# Helical minibinder mutations at a loop-rich site on a Streptomyces isomerase

A surface built mostly of loops poses a mixed chemical problem: exposed backbone groups and charged side chains lie beside small nonpolar patches, and a binder must compensate for the water it displaces from them. Such a site on 5-carboxymethyl-2-hydroxymuconate isomerase from Streptomyces was the target of a 73-residue helical minibinder. All structures and binding effects described here were computed rather than measured.

Target sequence: MPHVHITLSPRITDVLDHSDLVTALNALVVDRSGSSGVSKTSMSPVETYGGGMVLHVEVALLHGRSPAVKAHLSEGVLELIATHLSKAGLEAVDLSVVVRDLPDSYRLSRGRSRAGTART

Starting binder: SEEFDNLYDSYADQLDEYRSMLRFARREGLSERDIENTKRSIRKTARMFLREAAEAGPEEAQRALRLVRAAMQ

Predicted complex (target, then binder):
């Protein structure tokens, strides 16, 4: 149930292989978070004022992981994104990654088949 | 009720996630402190679920208790 949101300049959106990135990113997040679920990734193109291209990633997780685990995840995401941007020929992109805990108010309702799901 | 069924599913998913986090902590050789932090999160989540289920009714409380007991095994 990790949630991944990517905010990025529209020019990056035009040249980035979205499917390849999302696939690799989901695998990395699951592997480094110990999640049992598939990561939910979304992208929002945004205009930024004051110069160059930006890409920001927020990963939201259930609490209970150590700062070291979250930092290791953040570092891995940063490296993965940098590799994909470089492959797309993008060099001057400001990257940032944050990993944060979901609050106690968090609720999930999956749009899943009723077959094989226990309901009470 | 539909509201309780949604609540039940949400807490079931969260408890399943925490069990996966425990397996991860053991697989990666994380510290006793990391394991205990995950267990504390399980207990907190279970207490929240049991409290909300009790407010929904006695049948809901019993269903929640069965889920929590299974997750703690």
């Amino acid at each position: 149930m990790p949630h991944v949101h990517i905010t990025l300049s529209p020019r990056i959106t035009d040249v980035l292989d979205h499917s390849d990135l999302v696939t690799a990113l989901n695998a990395l997040v699951v592997d480094r978070s110990g999640s049992s679920g598939v990561s939910k990734t979304s992208m929002s193109p945004v205009e930024t004022y004051g110069g160059g291209m930006v890409l920001h990633v927020e990963v939201a997780l259930l609490h209970g992981r150590s700062p070291a685990v979250k930092a290791h995840l953040s570092e891995g995401v940063l490296e993965l994104i940098a590799t994909h941007l470089s492959k797309a020929g993008l060099e001057a992109v400001d990257l940032s990654v944050v990993v944060r805990d979901l609050p106690d108010s968090y609720r999930l309702s999956r749009g899943r088949s009723r077959a094989g799901t226990a309901r009470t | 009720s539909e509201e309780f069924d949604n609540l039940y599913d949400s807490y079931a998913d969260q408890l399943d996630e925490y069990r996966s986090m425990l397996r991860f902590a053991r697989r990666e050789g994380l510290s006793e402190r990391d394991i205990e932090n995950t267990k504390r999160s399980i207990r907190k989540t279970a207490r929240m679920f049991l409290r909300e289920a009790a407010e929904a009714g006695p049948e809901e409380a019993q269903r929640a208790l069965r889920l929590v007991r299974a997750a703690m095994q």

Each variant was made from the parent sequence, meaning the best design at that point. Target residues are always identified as such; all others belong to the binder.

## Around the target's His63 loop

The first variant was Tyr18→Ala/Asn37→Glu/Ser41→Asn. Tyr18, on helix 1, had packed against target Leu62 and hydrogen-bonded to the backbone and side chain of target His63. On helix 2, Asn37 had grazed target Gly64, and Ser41 had hydrogen-bonded to target His63. The combination was predicted to diminish binding and was dropped. No reliable bound arrangement emerged, so the loss of the aromatic ring was only one possible cause.

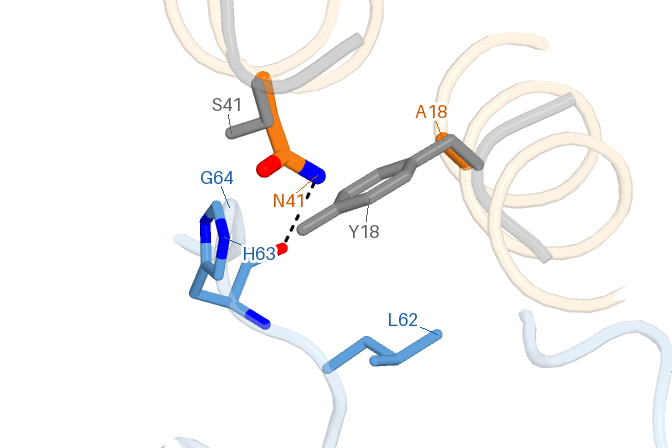
Ser41→Asn and Tyr18→Ala beside target Leu62, His63 and Gly64, with old side chains gray, new ones orange and target residues blue. Each close-up shows one of several predicted models, with close polar atoms joined by dashes; the text counts only contacts that most of the models share.

Thr38→Ile changed a helix 2 residue that lightly touched target Gly64. It was expected to enhance affinity and entered the parent sequence. Isoleucine made the same marginal contact, leaving the gain unexplained by the interface, although its greater helix propensity may have helped.

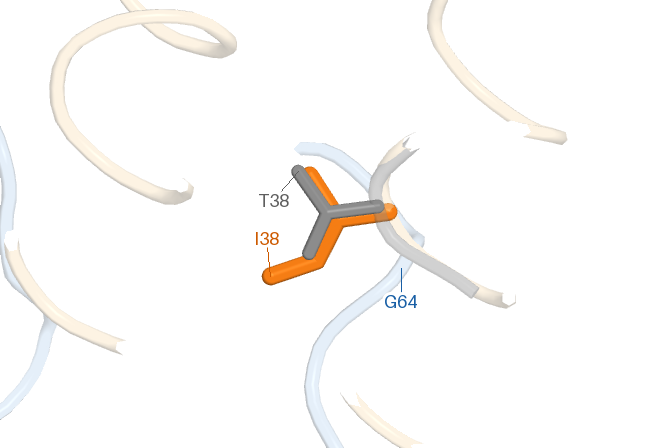
Thr38→Ile near target Gly64.

In Tyr18→His/Asn37→Gln/Gln62→Arg, the tyrosine had contacted target Leu62 and the backbone of target His63, Asn37 had brushed target Gly64, and Gln62, on helix 3, had no lasting target contact. Predicted to boost binding, all three mutations were carried forward. His18 preserved the packing and the backbone hydrogen bond, while Arg62 stayed out of contact. Gln37 packed against target Gly64 and hydrogen-bonded to the backbone of target Arg65. Its longer reach plausibly contributed, but no variant isolated it.

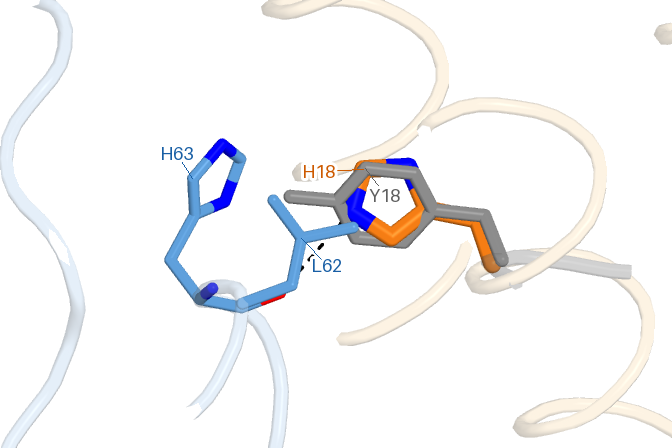
Tyr18→His with target Leu62 and His63.

Gln37→Leu/Ile42→Met replaced that glutamine at target Gly64 and Arg65, along with a helix 2 residue lacking any persistent target contact. This pair was expected to enhance affinity, and the variant became the parent sequence. Leu37 lay against target Ser66, Met42 remained off the interface, and Ser41 gained a hydrogen bond to the backbone of target His63. Either mutation may have seated helix 2 better against the loop.

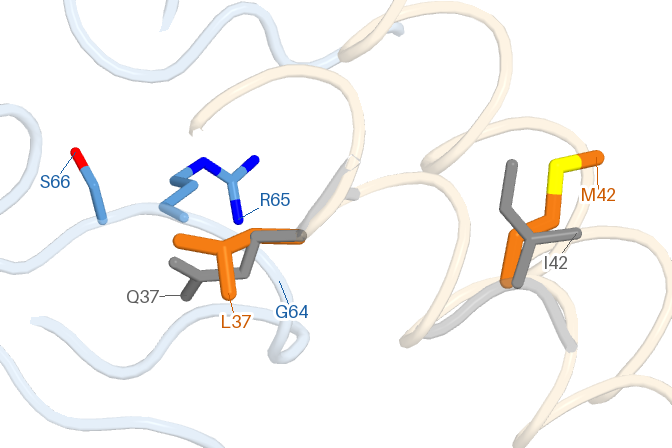
Gln37→Leu and Ile42→Met with target Gly64, Arg65 and Ser66.

Ser41→Leu altered the serine that now packed against target His63 and hydrogen-bonded to both its backbone and its ring. The mutation was predicted to diminish binding sharply and was not kept. Leucine retained the packing but neither bond. His18 also lost its backbone hydrogen bond, and Leu37 shifted from target Ser66 to target Gly64. A bulky side chain without a hydroxyl apparently fitted this polar spot poorly.

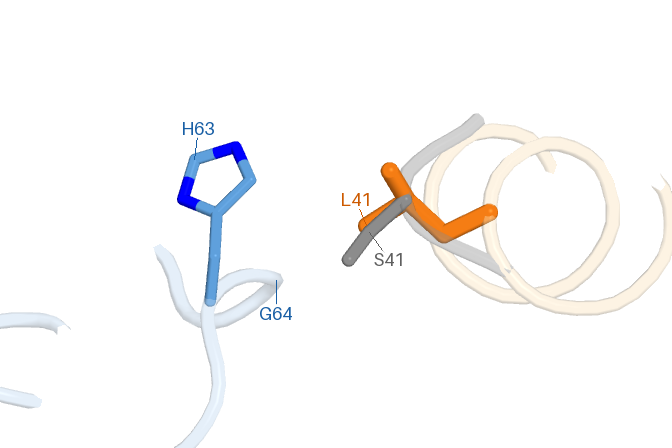
Ser41→Leu beside target His63 and Gly64.

Met21→Ser/Asp34→Asn involved a helix 1 methionine resting on target Gly64 and Arg65, and a helix 2 aspartate skimming target Gly64, Ser66 and Val69. The variant was expected to reduce affinity greatly, so the parent sequence stood. It could not be placed on the target with confidence. Lost methionine packing was a reasonable suspect, though the removed charge could also have mattered.

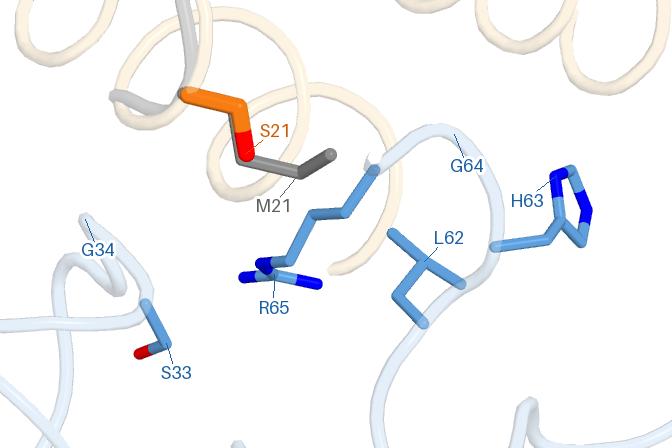
Met21→Ser, overlaid on the earlier design's pose, with target residues including Ser33, Gly34, Gly64 and Arg65.

## Helix 1 along the target's N-terminus and neighboring loops

Before Asp13→Phe/Met48→Gln, Asp13 had packed against target Leu108 and Arg110, forming a salt bridge with the latter, and Met48 on helix 2 had leaned on target Asp104. Predicted binding was essentially unchanged, and neither mutation was adopted. Phe13 contacted target Met1 and Leu108, and Gln48 still met target Asp104. New nonpolar packing may have offset the loss of salt bridges, both at position 13 and between Glu17 and target Arg65.

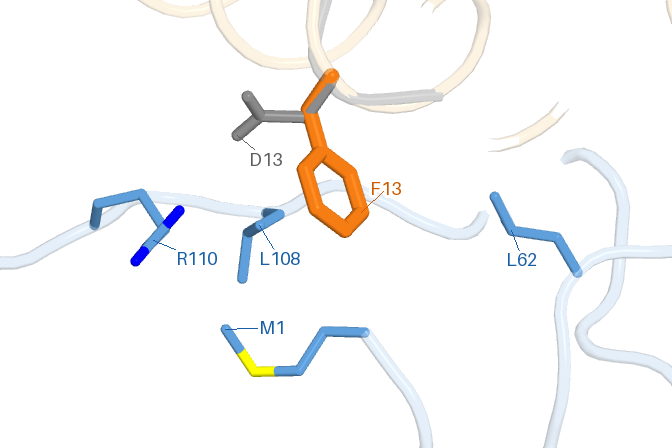
Asp13→Phe among target Met1, Leu62, Leu108 and Arg110.

Asp16→Ala removed a carboxylate that, in this parent sequence, only grazed target Ser36. Expected affinity stayed about level, and Asp16 was retained. Alanine touched the same serine just as lightly, suggesting that the charge contributed little.

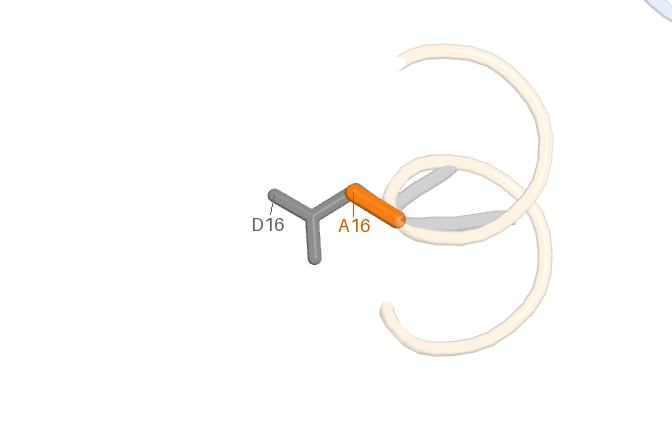
Asp16→Ala, with no target residue near enough to be drawn.

Gln14→Asn shortened a side chain that packed against target Met1 and Leu62 and hydrogen-bonded to the backbone of target Tyr106. This made little difference to predicted binding and was not carried forward. Asn14 kept only the contact with target Leu62, so the others were perhaps worth little on balance.

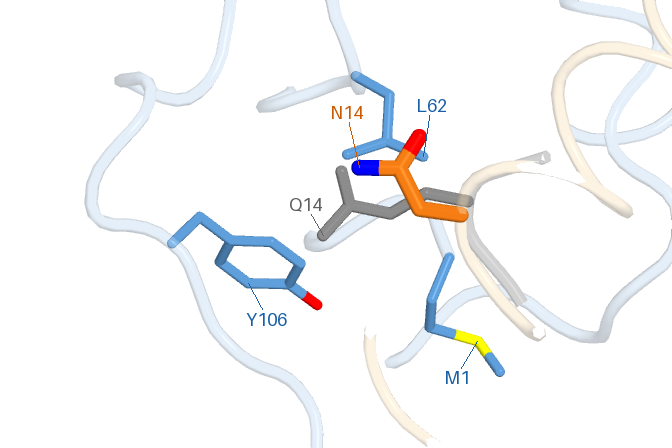
Gln14→Asn with target Met1, Leu62 and Tyr106.

Glu17→His replaced a residue that lay against target Met1, Ser35 and Leu62, hydrogen-bonded to target Ser35 and Ser36, including the latter's backbone, and formed a salt bridge with target Arg65. Histidine was expected to reduce affinity severely, and glutamate stayed. The ring kept the packing and found the backbone of target Met1, but the original polar network vanished, as did His18's packing against target Leu62. A pocket of hydrogen-bond donors beside an arginine probably suited a carboxylate much better.

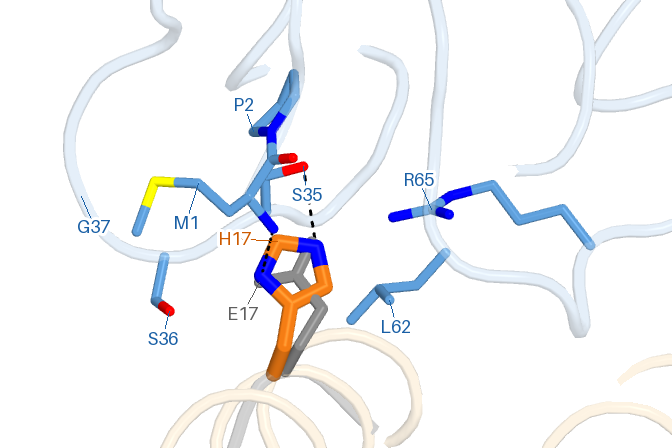
Glu17→His amid target Met1, Ser35, Ser36, Leu62 and Arg65.

Asp5→Glu/Asn6→Val lay near the start of helix 1, where Asp5 had no stable target contact and Asn6 brushed target Leu108 and Ser109. Binding was predicted to remain much the same, and the parent sequence was kept. Neither new residue engaged the target, and Ser10 stopped packing against target Arg107, apparently at little cost.

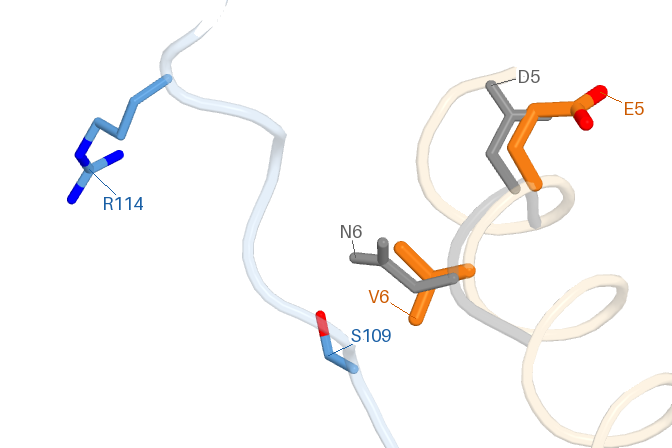
Asn6→Val and Asp5→Glu with target Ser109 and Arg114.

## The flanks and center of the two-helix face

Phe24→Tyr/Ile38→Arg changed a helix 1 ring that covered target Arg32, Ser33 and Gly34, plus the isoleucine next to target Gly64. The pair was predicted to diminish binding greatly and was discarded. Tyr24 hydrogen-bonded to the backbone of target Asp31 but packed only against target Gly34. Arg38 made glancing contacts, including one with target Arg65, and His18 lost its backbone hydrogen bond. A displaced ring or repulsion between the arginines could have been responsible.

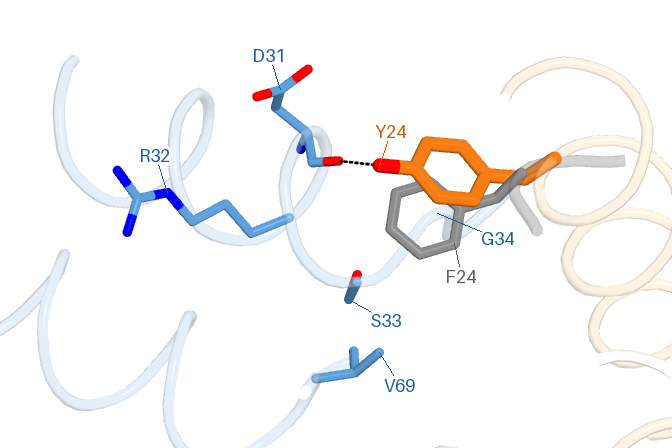
Phe24→Tyr with target Asp31, Arg32, Ser33, Gly34 and Val69.

Ile38→His/Thr45→Arg/Glu52→Asp ran along helix 2. Ile38 and Thr45 had lightly touched target Gly64 and His63, respectively, and Glu52 had formed a salt bridge with target Arg107. Expected to reduce affinity, the set was left behind. Yet His38 packed against the loop and hydrogen-bonded to the backbone of target Gly64, Arg45 bonded to target His63, and Asp52 kept the salt bridge. His18 lost its bond to the backbone of target His63, so the added contacts may have disturbed the existing fit.

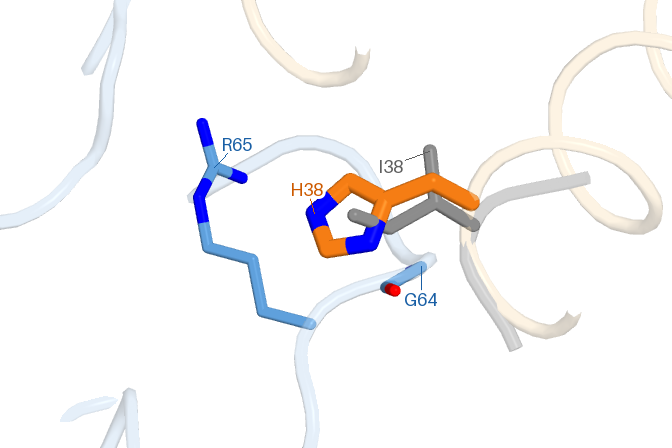
Ile38→His beside target Gly64 and Arg65.

Asp16→Glu/Glu17→Tyr/Leu30→Val altered the glutamate held by target Ser35, Ser36 and Arg65, together with Asp16 at the edge of target Ser36 and the loop residue Leu30, which just reached target Val69. A large drop in binding was predicted, and the parent sequence remained. No dependable pose was found. Losing the Glu17 carboxylate was a likely cause, given the histidine result, but the other mutations could not be excluded.

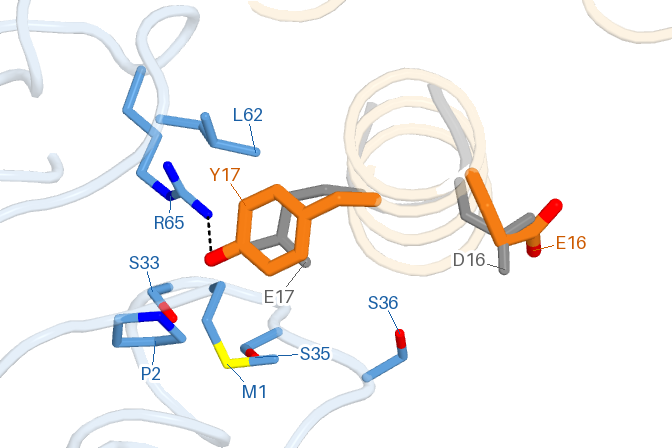
Glu17→Tyr and Asp16→Glu with target residues including Met1, Ser35, Ser36 and Arg65.

Phe24→Leu/Leu30→Phe/Glu52→Lys affected the ring over target Arg32 to Gly34, the light contact with target Val69 and the salt bridge to target Arg107. This variant was expected to reduce affinity and was set aside. Phe30 packed against target Val69, but Leu24 reached only target Gly34, and Lys52 put a positive charge near target Arg107. Reduced coverage and repulsion may both have outweighed the new packing.

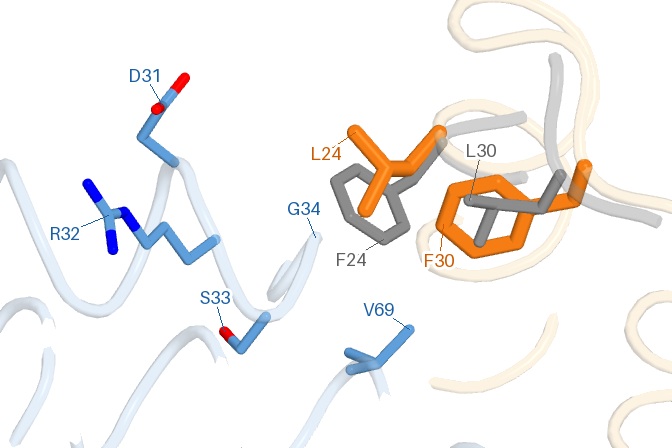
Phe24→Leu and Leu30→Phe with target Asp31 through Gly34 and Val69.

In Gln14→Tyr/Met21→Ser/Lys44→Arg, Gln14 had contacted target Met1, Leu62 and Tyr106, Met21 had covered target Gly64 and Arg65, and Lys44 on helix 2 had paired with target Asp104. Together the mutations were predicted to diminish binding, and none was kept. Tyr14 added packing against target Tyr106 and Leu108, and Arg44 preserved the salt bridge. Ser21, however, scarcely reached the target, and both His18 and Ser41 lost their bonds to the backbone of target His63. Both variants containing Ser21 fared poorly, which implicated the methionine without isolating it.

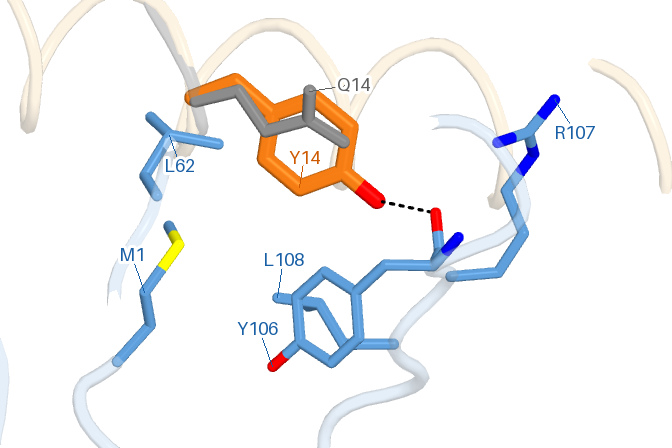
Gln14→Tyr among target Met1, Leu62, Tyr106, Arg107 and Leu108.

## The whole interface

The best design overall was the fourth variant, which differed from the start by Tyr18→His/Asn37→Leu/Thr38→Ile/Ile42→Met/Gln62→Arg. It was predicted to bind far better than the starting binder, and its interface was modelled with confidence.

Final binder: SEEFDNLYDSYADQLDEHRSMLRFARREGLSERDIELIKRSMRKTARMFLREAAEAGPEEARRALRLVRAAMQ

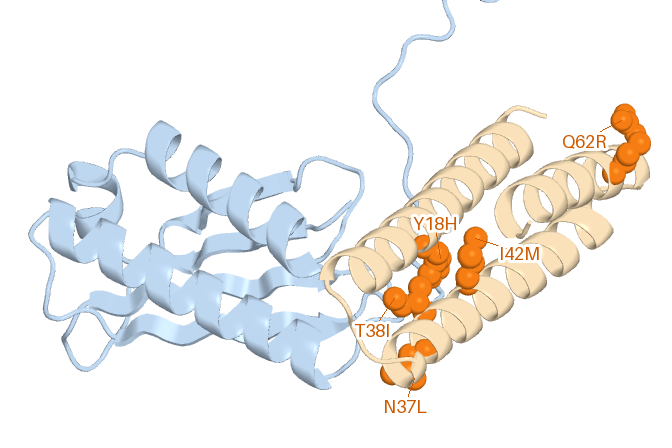
The final complex, with the target pale blue, the binder pale orange and side chains that differ from the start as orange spheres.

The predictions most clearly favored a carboxylate at binder position 17, facing target Ser35, Ser36 and Arg65, and a small hydroxyl side chain at position 41, facing target His63. They also favored a hydrogen-bonding ring at position 18: every variant modelled as losing its bond to the backbone of target His63 fared worse.

Evidence from combined mutations was less direct, but supported a long nonpolar side chain at 21, phenylalanine at 24 and an acid at 52, opposite target Arg107. On helix 2, isoleucine was preferred over threonine at 38, and Leu37 and Met42 were favored as a pair. Positions 5, 6, 13, 16 and 48 each tolerated a change without a predicted gain, as did shortening Gln14.

The predictions argued against rings at 17 and nonpolar bulk at 41 and, more tentatively, against truncating Met21 or placing positive charges beside target Arg65 and Arg107. They favored preserving the hydrogen bonds to the target's loop backbone over adding contacts at their expense.